Side chains at the interface of a minibinder and EngB

The target is the probable GTP-binding protein EngB from an Acidobacteriota bacterium, possibly a single domain of it. Its sequence is: MKVIEAEFVASAFSPRDFPPAGLSEIVFAGRSNVGKSSLINRLVEKRNLARTSSTPGKTQSINFYRVNRSLHFVDLPGYGYAKVPKSVGRHWKKLVEAYFRSRPGIVLVLHLVDARLRLTPLDQELAQWLCHLGFPTMVVATKADKLSGNERSSQLRALSSSFEGVPVLLSSAVTGIGCKEIWKRVADTTQHV

The starting binder is a helical miniprotein of 86 residues: LSRELLDFHQDRINAYRDHFRKILRMKDFLRRDPRVARHARQGLRALDRAERARNRGDLKRYFAEMKRARIANDRAGQIILRLKRQ

Structure prediction before any mutation:
Amino acid sequence: MKVIEAEFVASAFSPRDFPPAGLSEIVFAGRSNVGKSSLINRLVEKRNLARTSSTPGKTQSINFYRVNRSLHFVDLPGYGYAKVPKSVGRHWKKLVEAYFRSRPGIVLVLHLVDARLRLTPLDQELAQWLCHLGFPTMVVATKADKLSGNERSSQLRALSSSFEGVPVLLSSAVTGIGCKEIWKRVADTTQHV
Amino acid sequence: LSRELLDFHQDRINAYRDHFRKILRMKDFLRRDPRVARHARQGLRALDRAERARNRGDLKRYFAEMKRARIANDRAGQIILRLKRQ
């Protein structure tokens, strides 16, 4: 898909902040520091549209970006910060659940995991929740540029076993690995036929 | 399907029904362009089909019908925005 434009629309700290429904929505989910913002920026060919956050305890929001005036990229707050209060975790769950419960335009969830790391219990819990709810999901293993070819093959096999029945691909925001394939899946899910 | 899953997707359907019903209360826009009502009713019919698919546990068909409701909303919304510019 050719990206003509991409722009920030809103940061939502509660359901009242969600932009008007109507566009197809591609959801980016993953742990904090998984490279979610970097991948969004690479996909839309912008350096600083989606802001990378490494700050624990930061107020969590869902960020909405409009791409080609035809779809939203929806950047969920990262999960799994070790040093955050329990109230932050409860806010994340409430906000994210409200998003999925109320948004009719969700057509694809990109579940980002770091290609170098083992899955955490939170990664597994989110995957089970998405599967149980039936949302179309693809696992995107990020930072694949940090792996050798043998390591990529081994990790892709391991992730495919862990996410049975869910497509898995490797990606890198640095080199662009996997971005064409992500766009192909986005196009397939947003076409009307 | 579990009761939790059914309730989750029913809430999604209800939120979108409320949206289309609000459109159908915009009498000025409906009078100026009857296609607004037609598209909103098509959206409601898609949501009825989505609800039946949900009740059967057919989540693939459920999501397909929710997509049809979104397309109907896009069509109604484009007309409403055009009318507001007049």
């Amino acid at each position: 898909m050719k990206v003509i434009e991409a722009e920030f629309v809103a940061s939502a700290f509660s359901p009242r902040d969600f932009p008007p429904a109507g566009l197809s929505e591609i959801v980016f989910a993953g742990r904090s520091n998984v490279g979610k913002s970097s991948l969004i920026n690479r996909l839309v060919e912008k350096r600083n549209l989606a802001r990378t956050s490494s700050t624990p305890g930061k107020t969590q929001s869902i960020n909405f970006y409009r791409v080609n005036r035809s779809l939203h990229f929806v950047d969920l707050p990262g999960y799994g910060y070790a040093k955050v209060p329990k109230s932050v975790g409860r806010h994340w769950k409430k906000l994210v659940e409200a998003y999925f419960r109320s948004r009719p335009g969700i057509v694809l969830v990109l579940h980002l995991v770091d290609a170098r790391l083992r899955l955490t219990p939170l990664d597994q819990e989110l995957a089970q929740w998405l599967c149980h709810l039936g949302f179309p999901t693809m696992v995107v293993a990020t930072k694949a540029d940090k792996l050798s070819g043998n390591e990529r093959s081994s990790q892709l096999r391991a992730l495919s076993s862990s996410f049975e029945g869910v497509p898995v691909l490797l990606s890198s925001a640095v080199t662009g690995i996997g971005c064409k394939e992500i766009w192909k899946r986005v196009a397939d899910t947003t076409q009307h036929v | 399907l579990s009761r939790e899953l059914l309730d989750f997707h029913q809430d999604r359907i209800n939120a979108y029904r409320d949206h289309f019903r609000k459109i159908l209360r915009m009498k000025d826009f409906l009078r100026r362009d009857p296609r607004v009502a037609r598209h909103a009713r098509q959206g409601l019919r898609a949501l009825d089909r989505a609800e039946r698919a949900r009740n059967r546990g057919d989540l693939k068909r459920y999501f397909a019908e929710m997509k049809r409701a979104r397309i109907a909303n896009d069509r109604a919304g484009q007309i409403i925005l055009r009318l507001k510019r007049q």

The site combines target helices, bearing Phe100, Arg101, His132 and Leu133, with loops that include Ala21 to Ser24, Arg103 to Val107 and Gly134 to Pro136, and it extends to the target's C-terminus. The binder faces it with helices 1 and 4. All structures and all shifts in binding described here come from computation, and none has been checked by experiment. Each round makes replacements in the template, the best design so far, and is judged against it.

What happens with p.Arg70Thr, in helix 4 of the binder?

Prediction: essentially no change. Arg70 only grazes the target's Gly105 and Val107, whereas threonine rests against Ser24 and Val107, and binder Phe63 picks up target Pro136. These added contacts bring no evident benefit, and the template stays as it is.

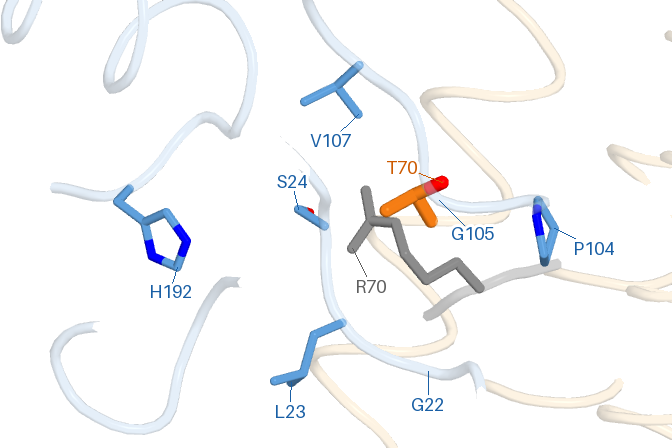
The replacement p.Arg70Thr, with the old side chain in gray, the new one in orange, and target residues including Ser24, Gly105 and Val107 in blue. Here and below, any dashes link polar atoms that lie close in one sampled model; the discussion ignores those that don't recur across predictions.

How does the binder respond to p.Arg54Tyr, in helix 3?

Prediction: a loss of binding. Neither side chain keeps a contact with the target. Elsewhere, binder Leu5 leaves target His132 while binder Leu81 meets target Leu23. The cause may be indirect, since these contacts offer no clear explanation. Arg54 stays.

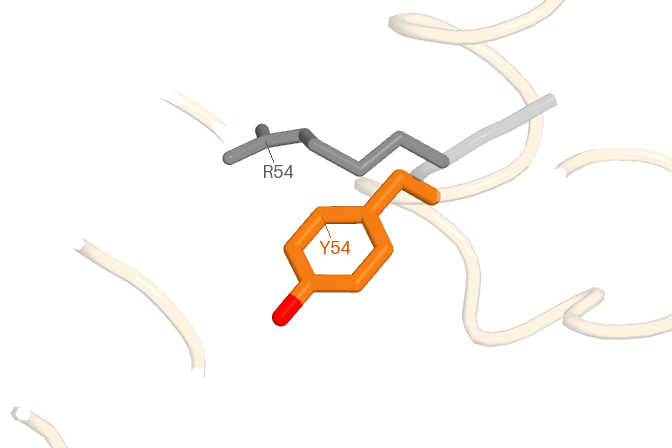
The binder around p.Arg54Tyr, with no target residue near enough to draw.

What about p.Ser2Ala, in the loop at the binder's N-terminus?

Prediction: binding holds level. Serine brushes target His132, and alanine has no lasting partner. So faint a contact probably contributes little, and the replacement is set aside.

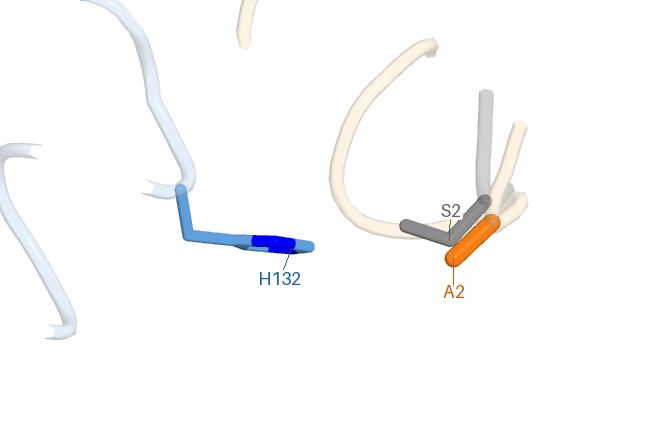
A view of p.Ser2Ala with target His132.

Suppose helix 1 receives p.Phe8Ser: what follows?

Prediction: a large loss. The binder's phenylalanine lies among target Phe100, Arg101, Leu133 and Phe135, a mostly hydrophobic cluster well suited to an aromatic ring. With serine, the binder cannot be placed reliably on the target. The likely reading is that Phe8 is an anchor whose space a small polar group cannot fill. The template keeps it.

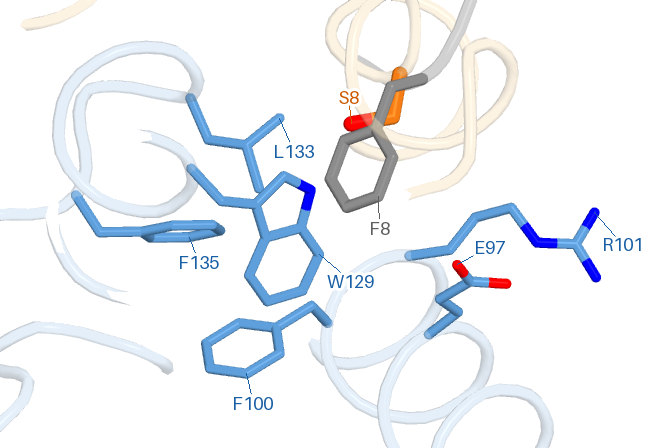
The replacement p.Phe8Ser among target Phe100, Arg101, Trp129, Leu133 and Phe135.

What does an added hydroxyl do in p.Phe63Tyr, on helix 4?

Prediction: neither gain nor loss. Tyrosine keeps the ring's contact with target Gly134, adds Leu133 and forms a hydrogen bond to the backbone of His132. Binder Leu81 also reaches target Leu23 and Ser70. A new hydrogen bond may only repay the cost of taking its partners out of water. The template is unchanged.

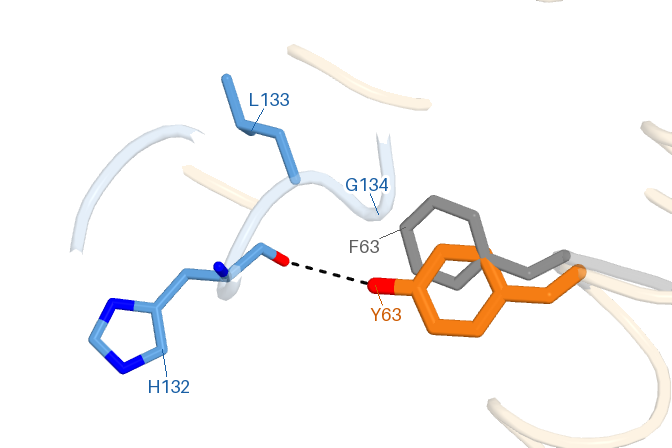
Target His132, Leu133 and Gly134 around p.Phe63Tyr, with the old binder superposed on the new pose.

Back at binder position 70, how does p.Arg70Leu fare?

Prediction: a gain in binding. Leucine settles against target Gly105, which arginine only skims, and binder Leu81 meets target Leu23. Binder Arg12 gives up its hydrogen bonds to the target backbone at Phe100 and Arg103. Glycine leaves the loop's surface open to close approach, and a medium-sized hydrocarbon plausibly covers it better than charged arginine or short, polar threonine. Leu70 enters the template.

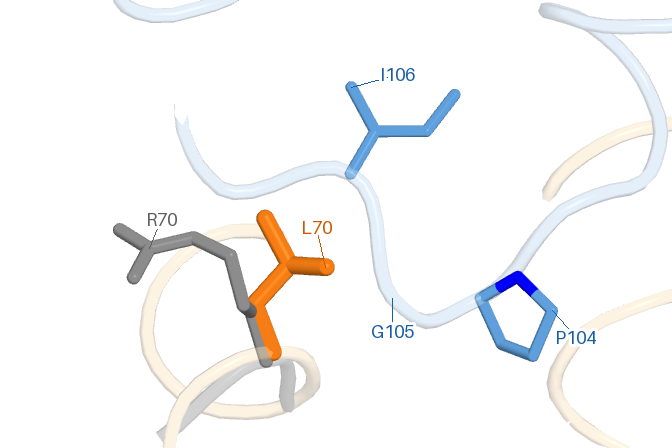
The replacement p.Arg70Leu beside target Pro104, Gly105 and Ile106, with the old binder superposed on the new pose.

On this template, what comes of p.Phe63Lys?

Prediction: no appreciable difference. The ring lies against target Leu133 and Gly134, while lysine lies against His132 and Gly134 and donates a hydrogen bond to the backbone of Cys131. Binder Leu70 also reaches target Ile106. The exchange appears even in this setting, and the template is left alone.

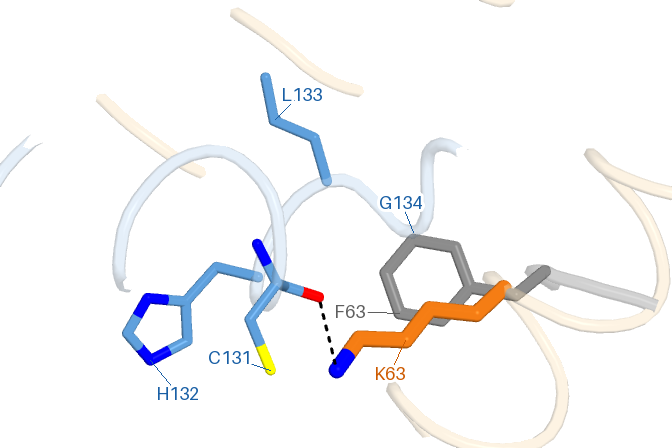
A view of p.Phe63Lys along target Cys131 to Gly134.

Which way does p.His19Glu, in helix 1, move binding?

Prediction: toward a loss. Histidine sits against target Ala21 and Pro104, but glutamate finds no stable partner, and the binder shifts. Binder His9 and Arg12 regain hydrogen bonds to the target backbone, yet His9 and Phe63 stop packing against target Leu133, and binder Asp74 loses its bond to target Ser24. A ring probably suits the nonpolar alanine and proline better than a carboxylate does. His19 remains.

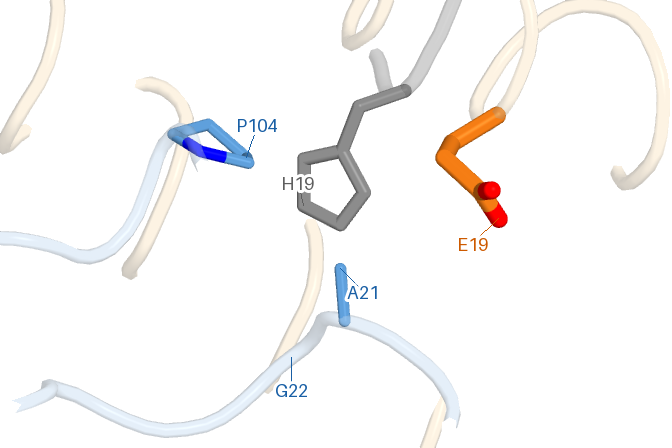
The replacement p.His19Glu near target Ala21, Gly22 and Pro104.

What should we expect from p.Leu70Phe, in helix 4?

Prediction: binding suffers a large loss. The ring contacts target Val107 in place of Gly105. Binder Arg12 and Tyr16 add hydrogen bonds to the backbone of target Phe100 and Pro104, respectively, without making up the difference. Both side chains are hydrophobic, so shape seems to matter: a broad, rigid ring may not sit where leucine does. Leu70 is retained.

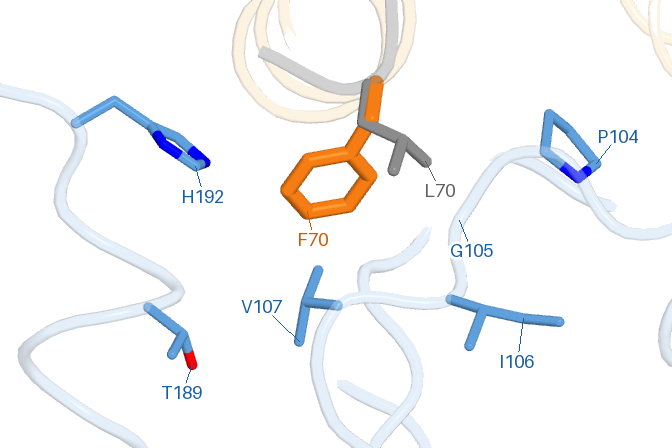
Target Pro104 to Val107, Thr189 and His192 around p.Leu70Phe.

One turn along helix 4, what is the effect of p.Asp74Val?

Prediction: a large gain. Aspartate hydrogen-bonds to target Ser24 and touches Val193. Valine gives up that bond and nestles against Thr190 and Val193, while binder Leu70 adds target Val107. Binder His19 and Leu81 lose target Ala21 and Leu23, respectively. Partly burying a carboxylate is costly, and valine probably avoids that cost while matching the methyl groups of its neighbours. Val74 is carried forward.

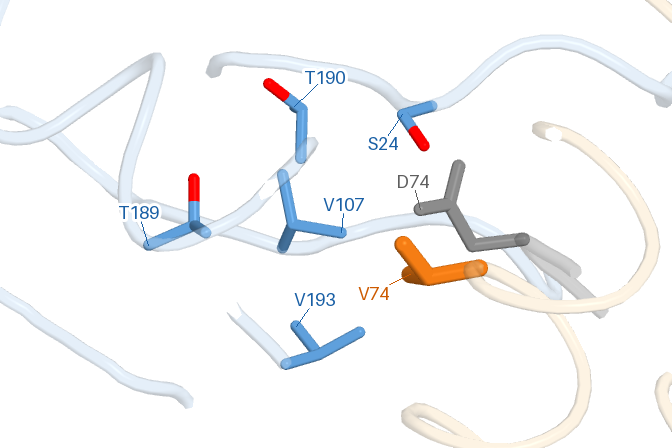
The replacement p.Asp74Val with target Ser24, Val107, Thr189, Thr190 and Val193.

What if p.His9Met in helix 1 and p.Phe63Lys in helix 4 arrive together?

Prediction: the pair yields a gain. Methionine has only a glancing contact with target Leu133, where histidine packs against it. Lysine preserves the ring's contacts with target Leu133 and Gly134 and adds a hydrogen bond to the Cys131 backbone. Binder Leu5 and Leu59 gain target Leu133 and His132, respectively, while binder Arg12 parts from target Arg101. This round alone cannot divide the credit, and both replacements join the template.

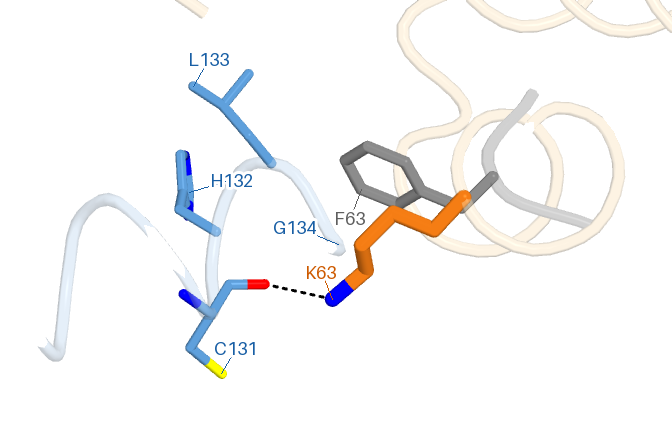
One replacement of the pair, p.Phe63Lys, beside target Cys131 to Gly134.

How do p.Phe8Val and p.Ala15Arg, both in helix 1, perform together?

Prediction: the loss is large. In the template, Phe8 is surrounded by target Glu97, Phe100, Arg101, Trp129, Leu133 and Phe135, and Ala15 lies against target Ser102. The variant has no dependable bound arrangement. Valine may underfill the ring's space, in keeping with the serine result, but arginine could also crowd the spot that alanine occupies. Neither is kept.

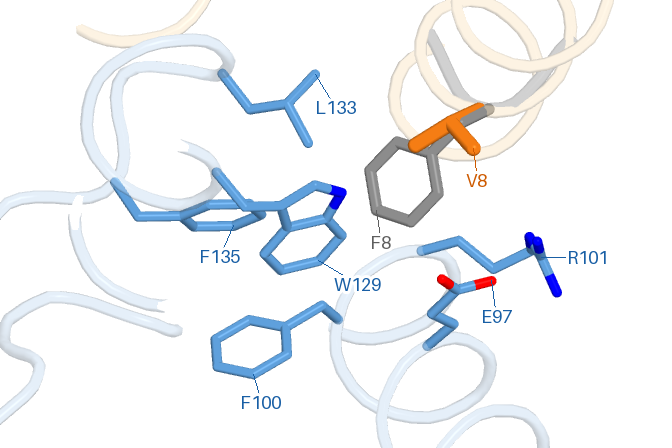
The replacement p.Phe8Val amid target Phe100, Trp129, Leu133 and Phe135, with the variant superposed on the earlier design's pose.

What follows when p.Tyr16Phe removes a hydroxyl from helix 1?

Prediction: much the same binding. Either ring rests on target Pro104, which suggests that the aromatic face makes the contact and the hydroxyl adds little. The template keeps tyrosine.

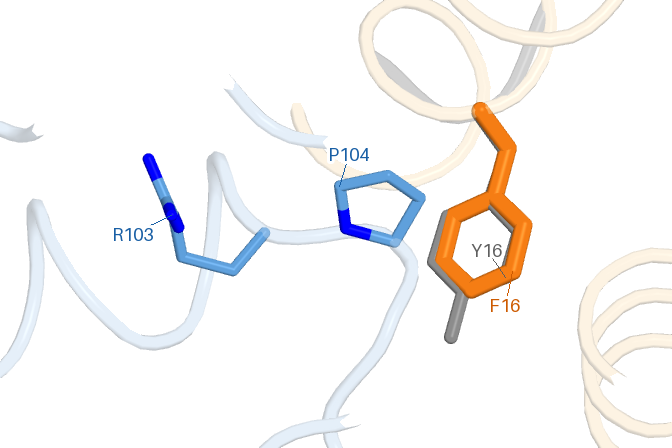
A view of p.Tyr16Phe with target Arg103 and Pro104.

Where does helix 4 stand after p.Leu70Gly combined with p.Gln78Asp?

Prediction: a loss for the pair. Glycine keeps none of leucine's contacts with target Gly105, Ile106 and Val107. Gln78 hydrogen-bonds to the backbone of target Thr190, whereas the shorter aspartate only skirts Thr190, His192 and Val193. Lost packing, the lost bond and glycine's tendency to loosen helices could each contribute. The template stands.

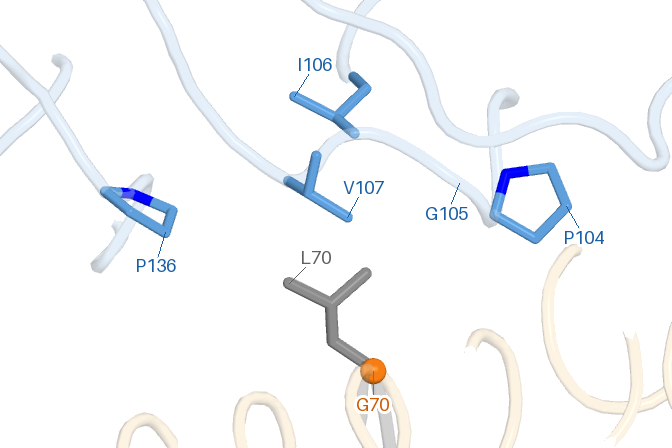
One replacement of the pair, p.Leu70Gly, with target Pro104 to Val107 and Pro136.

What does p.Asn73Tyr do in the same helix?

Prediction: binding stays about where it is. Asparagine hydrogen-bonds to the backbone of target Pro104. Tyrosine bonds instead to the backbone of Gly22 and Leu23, lying against both as well as Pro104 and Gly105. Binder Arg12 recovers target Arg101, and binder Tyr16 bonds to the backbone of target Gly105. The contacts do not explain why this broader footprint brings no advantage. Asn73 stays.

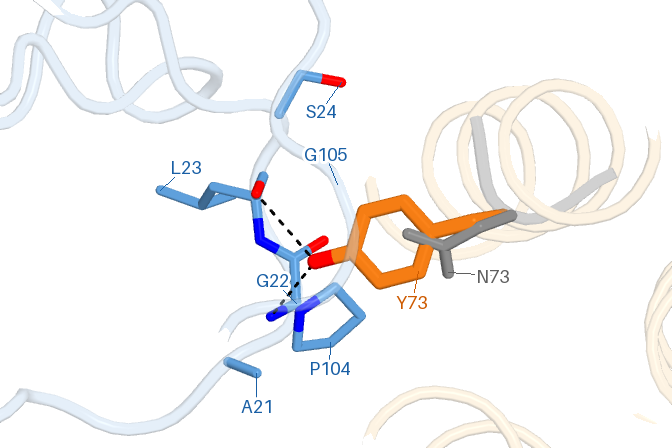
The replacement p.Asn73Tyr with target Ala21 to Ser24, Pro104 and Gly105.

And p.Arg12Trp, in helix 1?

Prediction: a large loss results. Both side chains touch target Phe135, and the hydrogen bond to the target backbone moves from Leu133 to Arg103. Over on helix 4, binder Leu59, Lys63 and Leu70 lose target His132, Leu133 and Gly105, respectively. The stiff indole may keep that helix from seating properly, where flexible arginine can adapt. Arg12 remains.

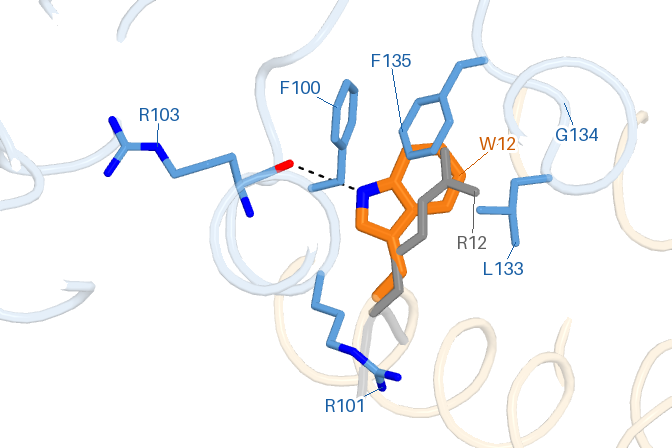
Target Phe100, Arg101, Arg103 and Leu133 to Phe135 around p.Arg12Trp.

A turn further along, how does p.Tyr16Trp compare?

Prediction: no clear shift either way. Tryptophan lies on target Pro104 just as tyrosine and phenylalanine do, so any of these aromatic faces seems to serve. Tyr16 is retained.

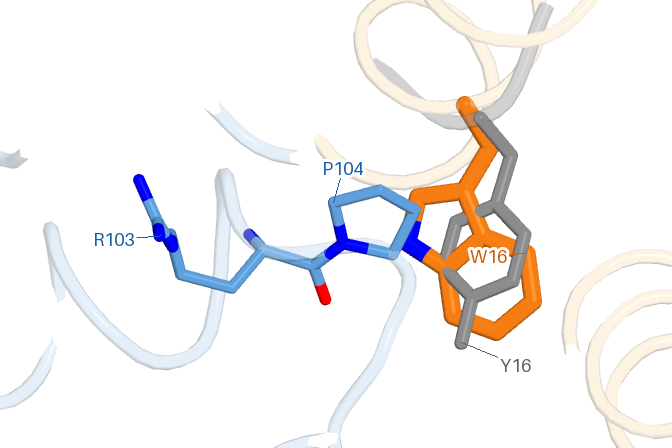
The replacement p.Tyr16Trp next to target Arg103 and Pro104.

What happens when p.Lys63Phe returns the starting residue to helix 4?

Prediction: binding shows a loss. Phenylalanine still touches target Leu133 and Gly134, but its ring cannot donate the hydrogen bond to Cys131. Binder Leu5 and Leu59 lose target Leu133 and His132, respectively, and binder Arg12 moves from the Leu133 backbone to target Phe100, Arg101 and Arg103. With Met9 held constant, this isolates a contribution from Lys63, which stays. The same two residues are level before Val74 and Met9 arrive, so lysine's advantage apparently depends on its surroundings.

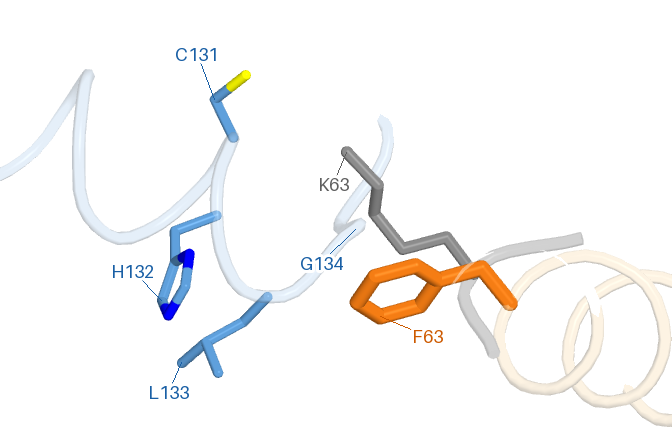
A view of p.Lys63Phe along target Cys131 to Gly134.

The best design overall carries p.His9Met, p.Phe63Lys, p.Arg70Leu and p.Asp74Val, with a large predicted gain over the start and a confidently modelled interface. Its sequence is: LSRELLDFMQDRINAYRDHFRKILRMKDFLRRDPRVARHARQGLRALDRAERARNRGDLKRYKAEMKRALIANVRAGQIILRLKRQ

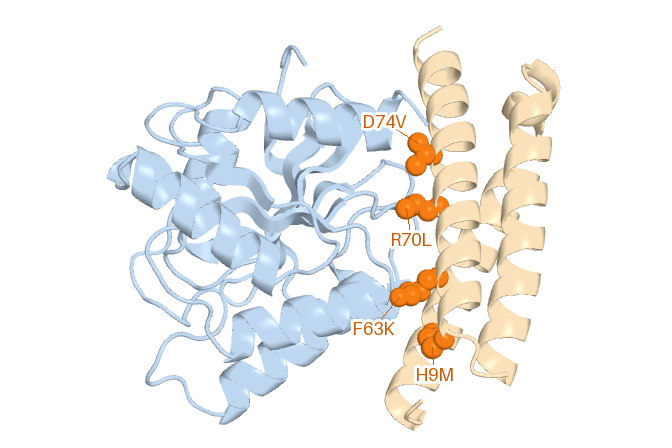
The whole final complex, with the target in pale blue, the binder in pale orange and the side chains that differ from the start as orange spheres.

What, then, does this target want from a binder? On helix 1, the predictions favor Phe8 in the hydrophobic cluster around target Phe100, Leu133 and Phe135, arginine over tryptophan at position 12, and histidine over glutamate at position 19. Binder position 16 accepts each aromatic ring tried against target Pro104. Binder Asp11 forms a salt bridge with target Arg101 in both the starting and final models, although no round tests it.

On helix 4, the predictions favor moderately sized nonpolar side chains: leucine at position 70 over target Gly105 to Val107, and valine at position 74 against target Thr190 and Val193. With Met9 and Val74 present, they also favor lysine at position 63, reaching the backbone of target Cys131.

They argue against serine at binder position 8, phenylalanine at 70, aspartate at 74 and, for unclear reasons, tyrosine at 54. Val8 with Arg15 and Gly70 with Asp78 are disfavored as pairs. Extra contacts alone, as with tyrosine at 63 or 73, bring no predicted gain, so the better guide appears to be how well a side chain's size, shape and polarity match the surface it faces.